# Side-chain recognition between a nanobody and pantetheine-phosphate adenylyltransferase

The target is pantetheine-phosphate adenylyltransferase from Bacillaceae: MKAIYPGSFDPITNGHIDIINRASEFFNEILVAGLVNSKKQYLFSTEERRQLIEQSFKDNKKVKVDTFEGLLVDYMKEHNYRAIIKGLRTVTD

The starting nanobody, numbered sequentially along its chain, is: QVQLQESGGGLVQPGGSLRLSCAASGTTFGGLNMGWYRQAPGKERELVASILSPDNFVYAESVEGRFTISRDNVKNTLYLQMNSLKPEDTAMYYCRDARTKSWGQGTQVTVSS

Structure prediction before any mutation:
């Protein structure tokens, strides 16, 4: 069973890494999916964000990295992801 | 050895709500690495929701935004709040403790007009 972890990951944090490692106990593949919004300014480029994620999981073959634009539900159907990792909001206004 | 007992299932109309309970007894209840699965007739058992950490959860896409998993460590109980129920949610619902690989006996949820 595959899970998707959507987010900006700008950049990926130790908190994100901890959650992904915990999810590895339930799934045989976890996609760390960078959402692309052309109207949003990011601290890091798309390629920089991808590289930081890949470096964080070089020893974990369950973790895949991708980026996409559009609706999450459509991406999940196209790529056969049926489970979503979600956190409580950790940032307040 | 952990023993798990589900309850709270029943017959409900589309759009209705149910709250499932999973009472845990035995050696140790941690409240994390636990989850809810379901199995409809003729289908494989699938994950519905699980708790990864106090602040992080997994949900099946089909229930995201409608179902909420939670726990009460004082009562040694895992909960699944199910809102906006659909006929597709009809299944036997099972509680699982991933640490001990234990399953409950299940509770039937039937969503029918």
């Amino acid at each position: 069973m595959k899970a998707i972890y959507p987010g900006s990951f700008d950049p990926i944090t130790n908190g994100h890494i901890d959650i992904i490692n915990r999810a590895s106990e339930f799934f045989n593949e976890i996609l760390v999916a960078g959402l692309v919004n052309s109207k949003k300014q990011y601290l890091f480029s798309t390629e920089e964000r991808r590289q930081l994620i890949e470096q964080s999981f070089k020893d974990n073959k369950k973790v895949k990295v991708d980026t996409f634009e559009g609706l999450l539900v459509d991406y999940m159907k196209e790529h056969n992801y049926r489970a979503i990792i979600k956190g409580l909001r950790t940032v307040t206004d | 050895q952990v023993q798990l007992q589900e309850s709270g299932g029943g017959l409900v109309q589309p759009g209705g709500s149910l709250r499932l309970s999973c009472a845990a007894s035995g050696t140790t209840f941690g409240g994390l690495n636990m989850g809810w699965y379901r199995q409809a007739p003729g289908k494989e058992r699938e994950l519905v929701a699980s708790i990864l950490s106090p602040d992080n959860f997994v949900y099946a896409e089909s229930v995201e935004g409608r179902f909420t998993i939670s726990r009460d460590n004082v009562k040694n109980t895992l909960y699944l709040q199910m809102n906006s129920l659909k006929p597709e949610d009809t299944a036997m619902y099972y509680c699982r403790d991933a640490r001990t690989k234990s399953w409950g006996q299940g509770t039937q949820v039937t969503v029918s007009s």

All structures and changes in binding described here are computed predictions, not laboratory measurements.

## Step 1

S50→D + P54→M + V58→M, all in the binder's CDR2, is expected to reduce affinity. Originally, S50 grazes target F26, V58 rests against target F27, and P54 has no regular partner. The variant cannot be placed reliably. A charge or a longer side chain may fit poorly beside these aromatic rings, but the effects cannot be separated. The starting design remains the current lead.

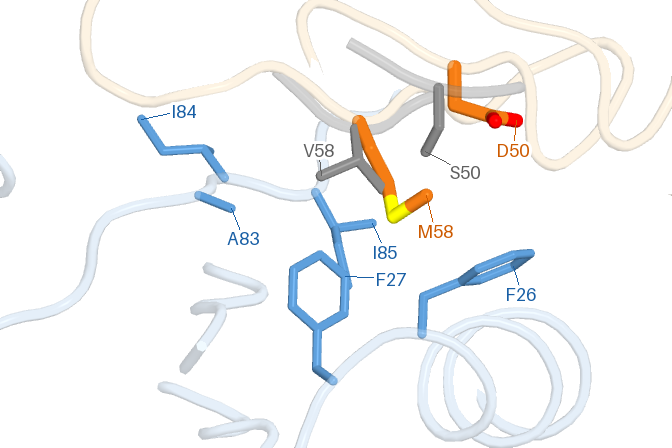
V58→M and S50→D (old side chains gray, new ones orange) with target F26, F27, A83, I84 and I85 (blue). These views use one predicted model apiece and draw its polar contacts as dashes; some don't hold up in repeat predictions, and the text doesn't count them.

## Step 2

F57→E makes the nanobody far less likely to bind, by the model, and is discarded. In CDR2, F57 forms a backbone hydrogen bond with target K86 and leans on target L88. Glutamate could make the same backbone bond, yet no dependable complex emerges, which suggests that the large nonpolar side chain matters.

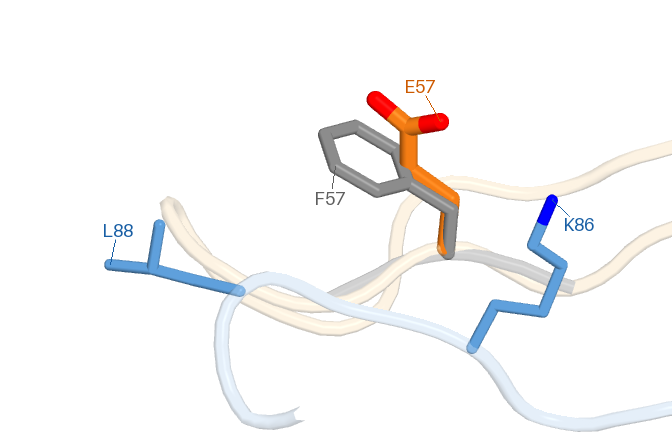
F57→E beside target K86 and L88.

## Step 3

N33→I + Y59→F is predicted to be harmless, with no clear gain. In CDR1, isoleucine keeps the contact with target F26 and adds one with R22. In CDR2, phenylalanine preserves the backbone bond to target I84 and the packing against K86, so the tyrosine hydroxyl appears dispensable. Binder E64 loses touch with I84. The current lead is unchanged.

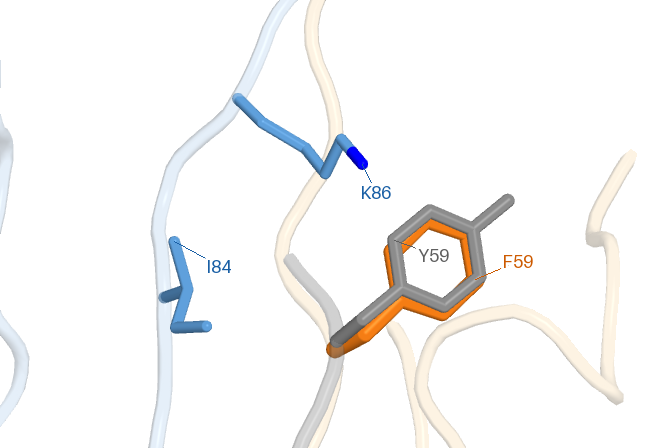
Y59→F beside target I84 and K86.

## Step 4

S53→T, in CDR2, is expected to enhance affinity and enters the current lead. Both residues lie against target R22, so the contact changes are elsewhere: binder N33 gains a hydrogen bond to R22, binder V58 reaches target I85, and binder E64 leaves target I84. Threonine's branched side chain may steady the loop and so position its neighbours.

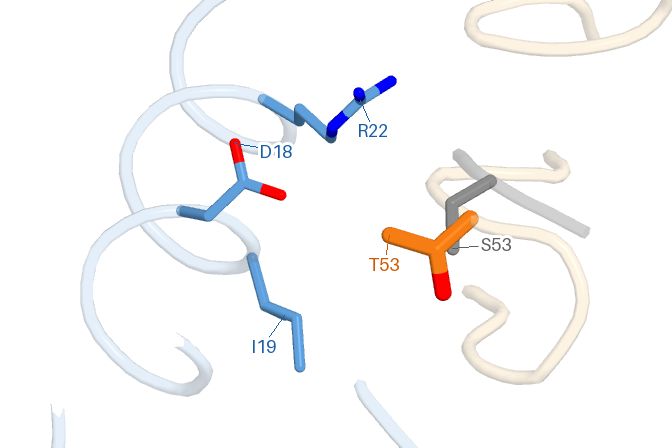
S53→T with target D18, I19 and R22.

## Step 5

The CDR2 pair D55→F + V58→L is predicted to be very harmful and is dropped. In the current lead, D55 bonds backbone to backbone with target L88, while V58 fits against target F27 and I85. The variant has no trustworthy placement. Leucine may crowd valine's niche, or aspartate may be needed at the loop's turn.

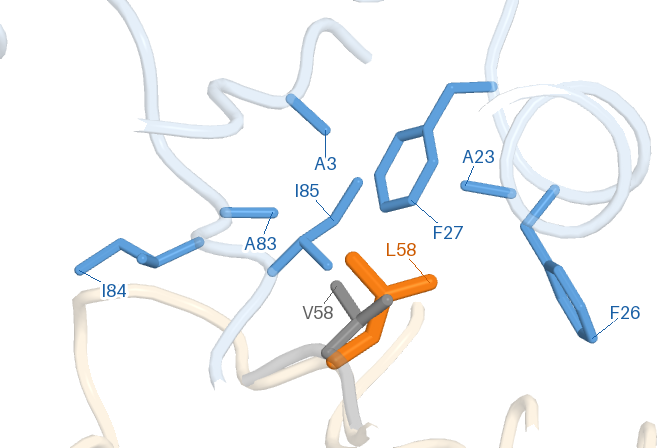
V58→L among target A23, F26, F27, A83 and I85.

## Step 6

With L52→F, in CDR2, the design is much less likely to bind, by the model, so leucine stays. Binder L52 makes a backbone hydrogen bond with target R22 and nestles against R22, A23 and F26 along one helix. With phenylalanine the binding mode becomes uncertain, perhaps because a rigid ring is too bulky for this hollow.

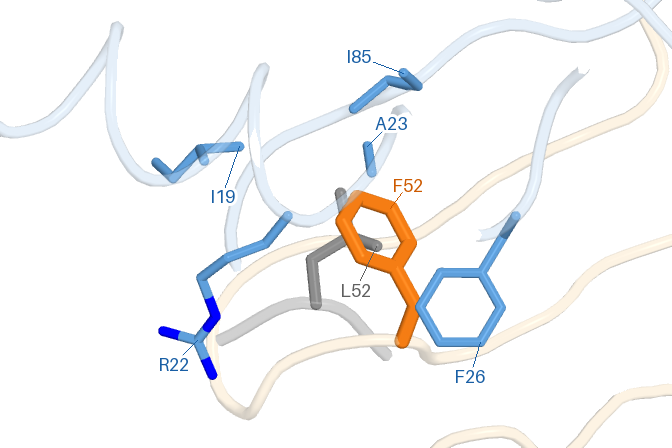
L52→F with target I19, R22, A23, F26 and I85.

## Step 7

S50→N + D55→S + N56→F is expected to reduce affinity sharply and is not kept. The original CDR2 residues meet target F26, the backbone of L88, and I19, respectively. With all three sites altered and no reliable structure to inspect, the loss cannot be assigned to any one substitution.

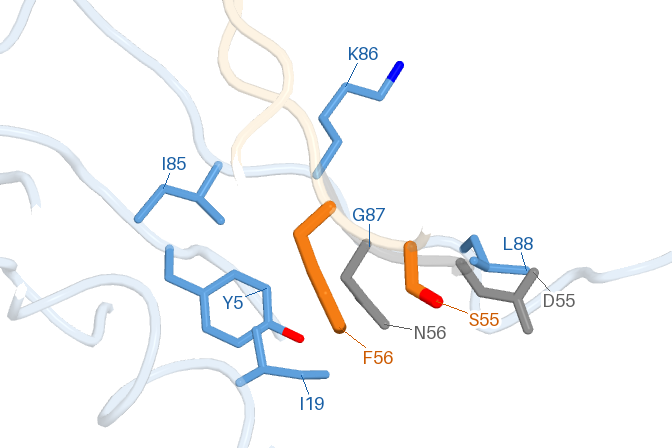
N56→F and D55→S near target I19, K86, G87 and L88.

## Step 8

Y59→I + R99→K is predicted to be helpful, and both join the current lead. Isoleucine retains the backbone bond to target I84 and the contact with K86, and its β-branched shape generally suits such strand pairing. In CDR3, R99 sits near the like-charged target R22, whereas K99 has no persistent contact, so repulsion may ease. Either substitution could be responsible.

Packing also shifts: binder N33, L52 and F57 gain contacts with target F26, I85 and K86, respectively, while binder V58 loses I85.

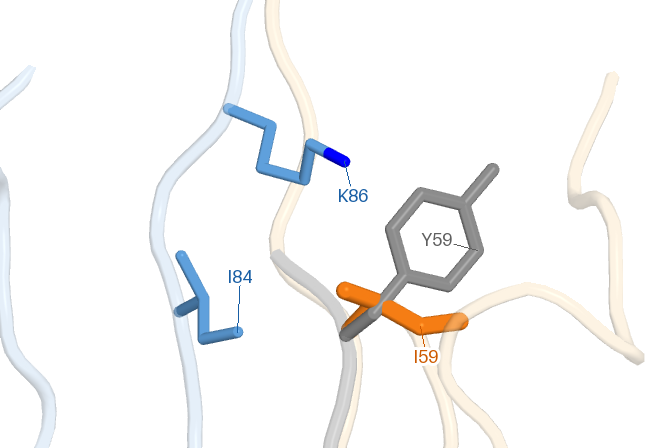
Y59→I beside target I84 and K86.

## Step 9

N33→G + I59→Y leaves the nanobody far less likely to bind, by the model, and the current lead stands. Glycine removes a side chain that touches target F26, while tyrosine returns to the position paired with target I84. The resulting complex is too uncertain to interpret, though lost packing and a looser CDR1 are plausible contributors.

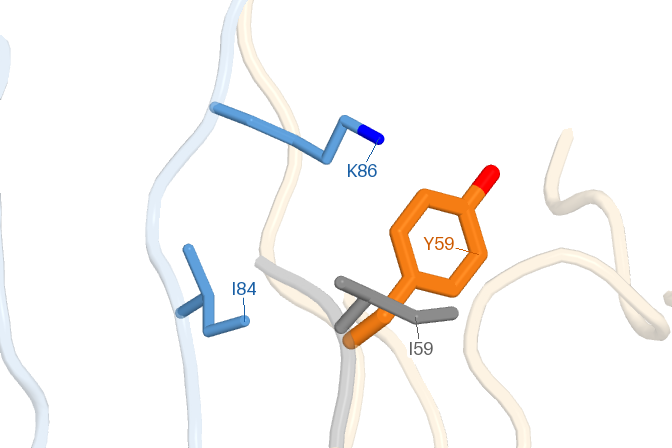
I59→Y beside target I84 and K86.

## Step 10

N33→W is predicted to be strongly harmful and is set aside. Asparagine rests on target F26, but the tryptophan variant finds no convincing fit. Since isoleucine is tolerated here in step 3, size is a likelier problem than hydrophobicity.

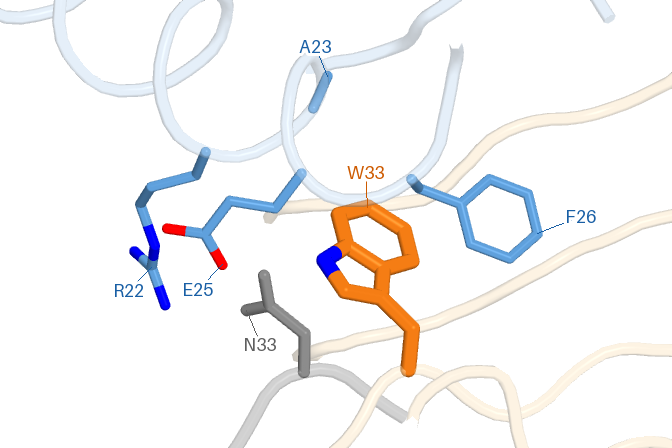
N33→W with target R22, A23, E25 and F26.

## Step 11

L32→Y, in CDR1, makes the design more likely to bind, by the model, and is carried forward. Leucine has no lasting contact, and tyrosine only brushes target R22. Binder T53 now settles against R22, while binder N33 and L52 lose their contacts with target F26 and I85, respectively. These small shifts do not clearly explain the gain.

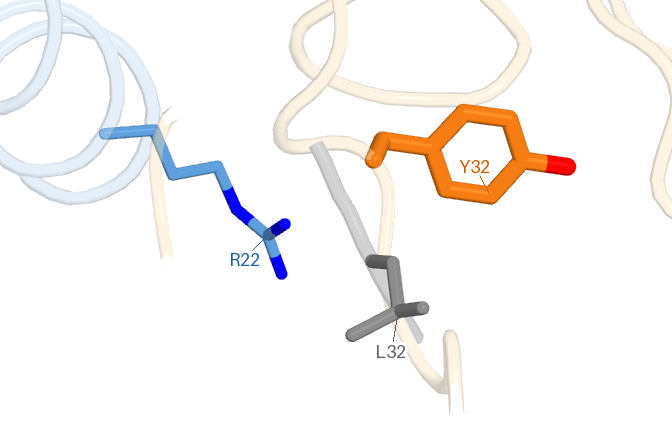
L32→Y beside target R22.

## Step 12

F29→N + N56→D + F57→W is expected to enhance affinity, and the variant becomes the current lead. Binder position 29, in CDR1, has no stable contact before or after. D56 keeps the contact with target I19, and its negative charge adds a salt bridge to target R89. W57 holds the backbone bond and packing with target K86, but lies against G87 instead of L88.

Binder N33 also gains a hydrogen bond to target R22 and packing with R22 and F26. The salt bridge and the broader ring are both plausible causes, but neither is tested alone.

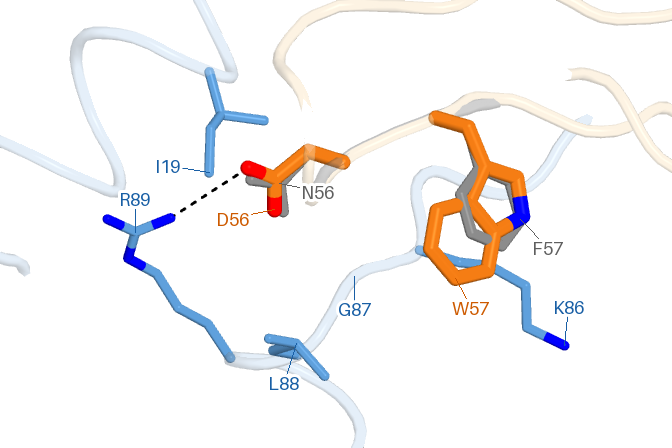
F57→W and N56→D with target I19, K86, G87, L88 and R89.

## Step 13

N33→L + T53→S is expected to leave affinity about the same and is not adopted. Leucine covers target R22 and F26 without asparagine's hydrogen bond, and serine only skims target I19 and R22 where threonine presses on R22. Binder L52 gains target I19, while binder Y37 loses F26. New nonpolar contact may offset the losses.

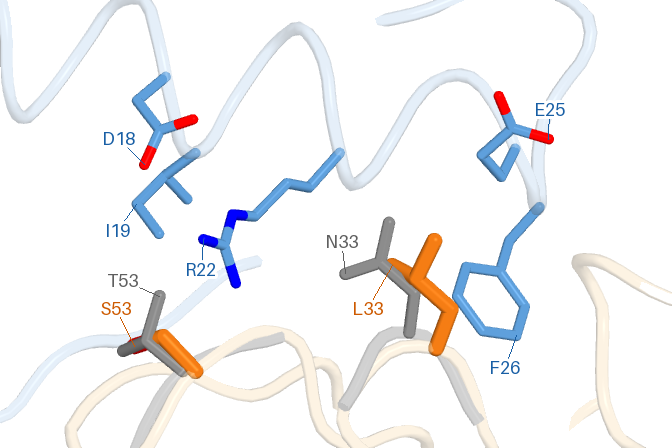
N33→L and T53→S near target I19, R22 and F26.

## Step 14

G35→L + D55→F is predicted to be very harmful and is rejected. In CDR1, G35 lightly touches target F26, whereas leucine makes no consistent contact. F55 keeps aspartate's backbone bond and packing with target L88. Although contacts form with target A83 and I84, binder N33 lets go of target R22 and binder Y37 of F26. Added bulk at either position may shift the nanobody away from the helix.

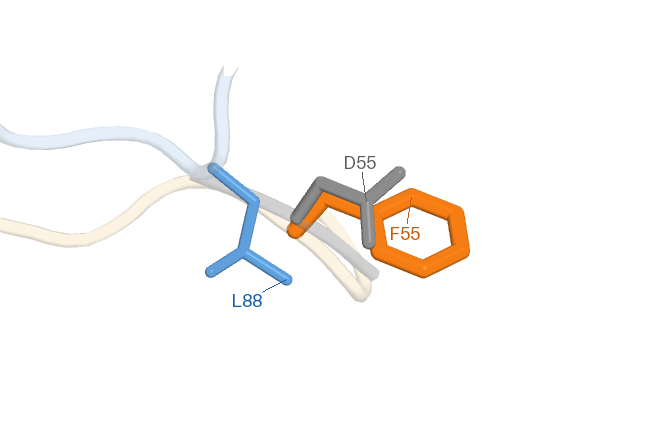
D55→F beside target L88.

## Step 15

L52→E is expected to reduce affinity greatly, and the current lead keeps leucine. The snug contact with target R22, A23 and F26 gives way to an unreliable placement. Despite the nearby arginine, this site probably needs a nonpolar side chain, since burying a carboxylate is costly.

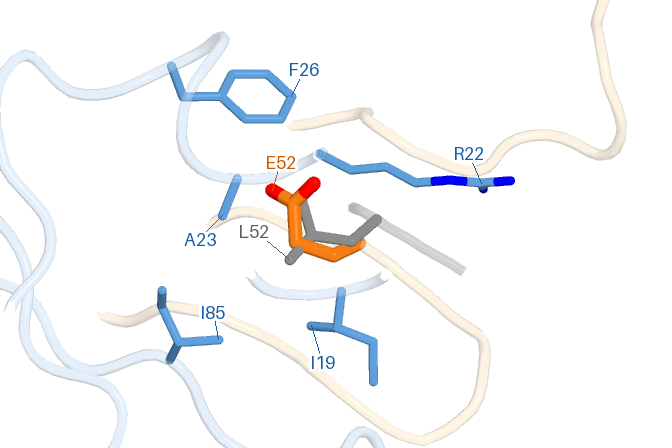
L52→E with target I19, R22, A23, F26 and I85.

## Step 16

On its own, I59→Y makes the nanobody less likely to bind, by the model, so isoleucine is retained. The backbone bond to target I84 survives, but the packing against K86 disappears. This supports the inference that isoleucine contributes to the gain in step 8.

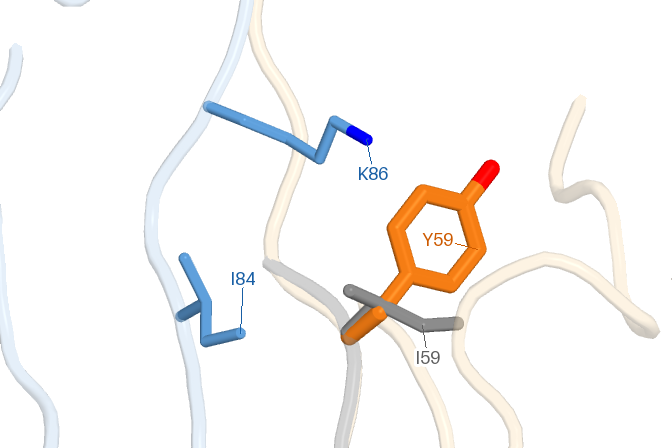
I59→Y with target I84 and K86.

## Step 17

L52→F, repeated on the current lead, is again predicted to be severely harmful and is dropped. This time the complex is interpretable. Phenylalanine still touches target A23 and F26 but loses both the hydrogen bond and the packing with R22. Binder N33 and Y37 also detach from R22 and F26, and new framework contacts with target I84 and K86 do not compensate. The ring seems to wedge the binder off the helix.

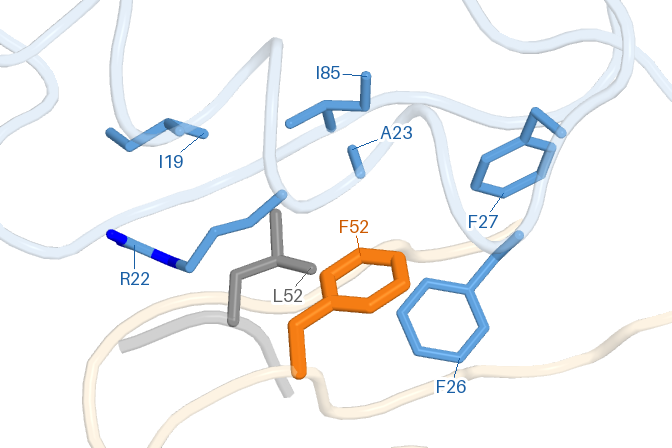
L52→F among target I19, R22, A23, F26, F27 and I85.

## Step 18

Y32→R + D55→E + D56→Q is expected to reduce affinity steeply and is not kept. R32 gives up the light touch on target R22, while E55 preserves the contacts with target L88. Q56 meets target I19 and G87 but, being neutral, loses the salt bridge to R89. Binder Y37 also leaves target F26. The lost charge pair is a likely contributor, though it is not isolated.

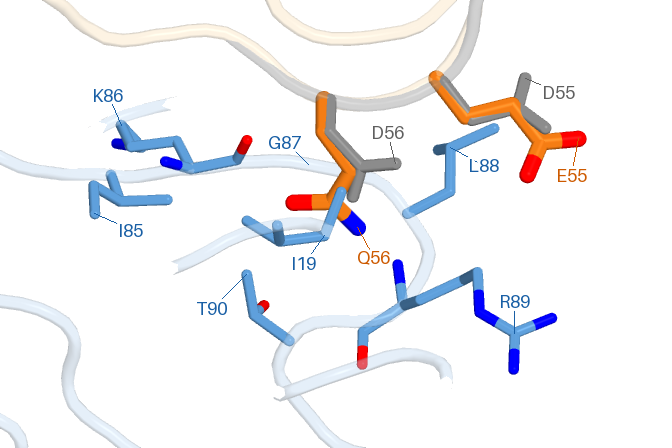
D56→Q and D55→E near target I19, G87, L88 and R89.

## The final design

The best design comes from step 12 and is far more likely to bind than the start, by the model. It carries F29→N + L32→Y + S53→T + N56→D + F57→W + Y59→I + R99→K.

Its sequence is: QVQLQESGGGLVQPGGSLRLSCAASGTTNGGYNMGWYRQAPGKERELVASILTPDDWVIAESVEGRFTISRDNVKNTLYLQMNSLKPEDTAMYYCRDAKTKSWGQGTQVTVSS

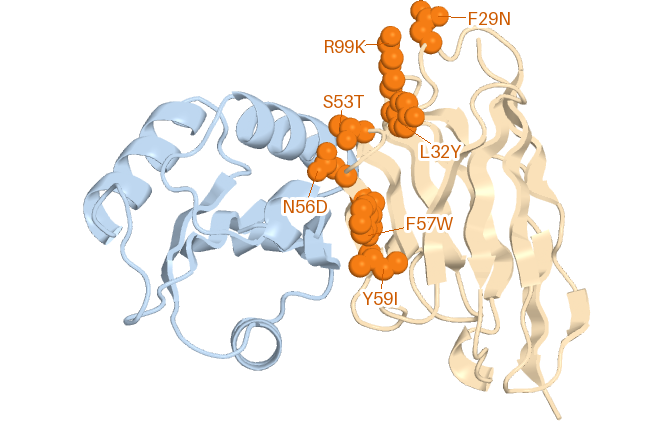
The final complex, with the target pale blue, the binder pale orange and side chains that differ from the start as orange spheres.

## What this target wants from a binder

The predictions favor a CDR2 that pairs with the target like an added strand, with backbone bonds from binder positions 55, 57 and 59 to target L88, K86 and I84, extended by framework E61 to target R82. Along it they prefer an aromatic residue at 57 and isoleucine over tyrosine at 59. The binder's acidic D56 and E64 meet target R89 and K86.

Against the target helix, they favor moderate size: leucine at binder 52, threonine at 53, and asparagine or a similarly sized aliphatic residue at 33. Binder Y37, S50 and A98 surround target F26, while binder L47 and V58 cover target F27. Tyrosine at 32 is also favored, for unclear reasons.

The predictions argue against phenylalanine at 52, tryptophan at 33, and glutamate at 52 or 57. Every variant altering binder G35, S50, P54, D55 or V58 also fares worse, but only combinations are tested, so the case for preserving each of these is less certain.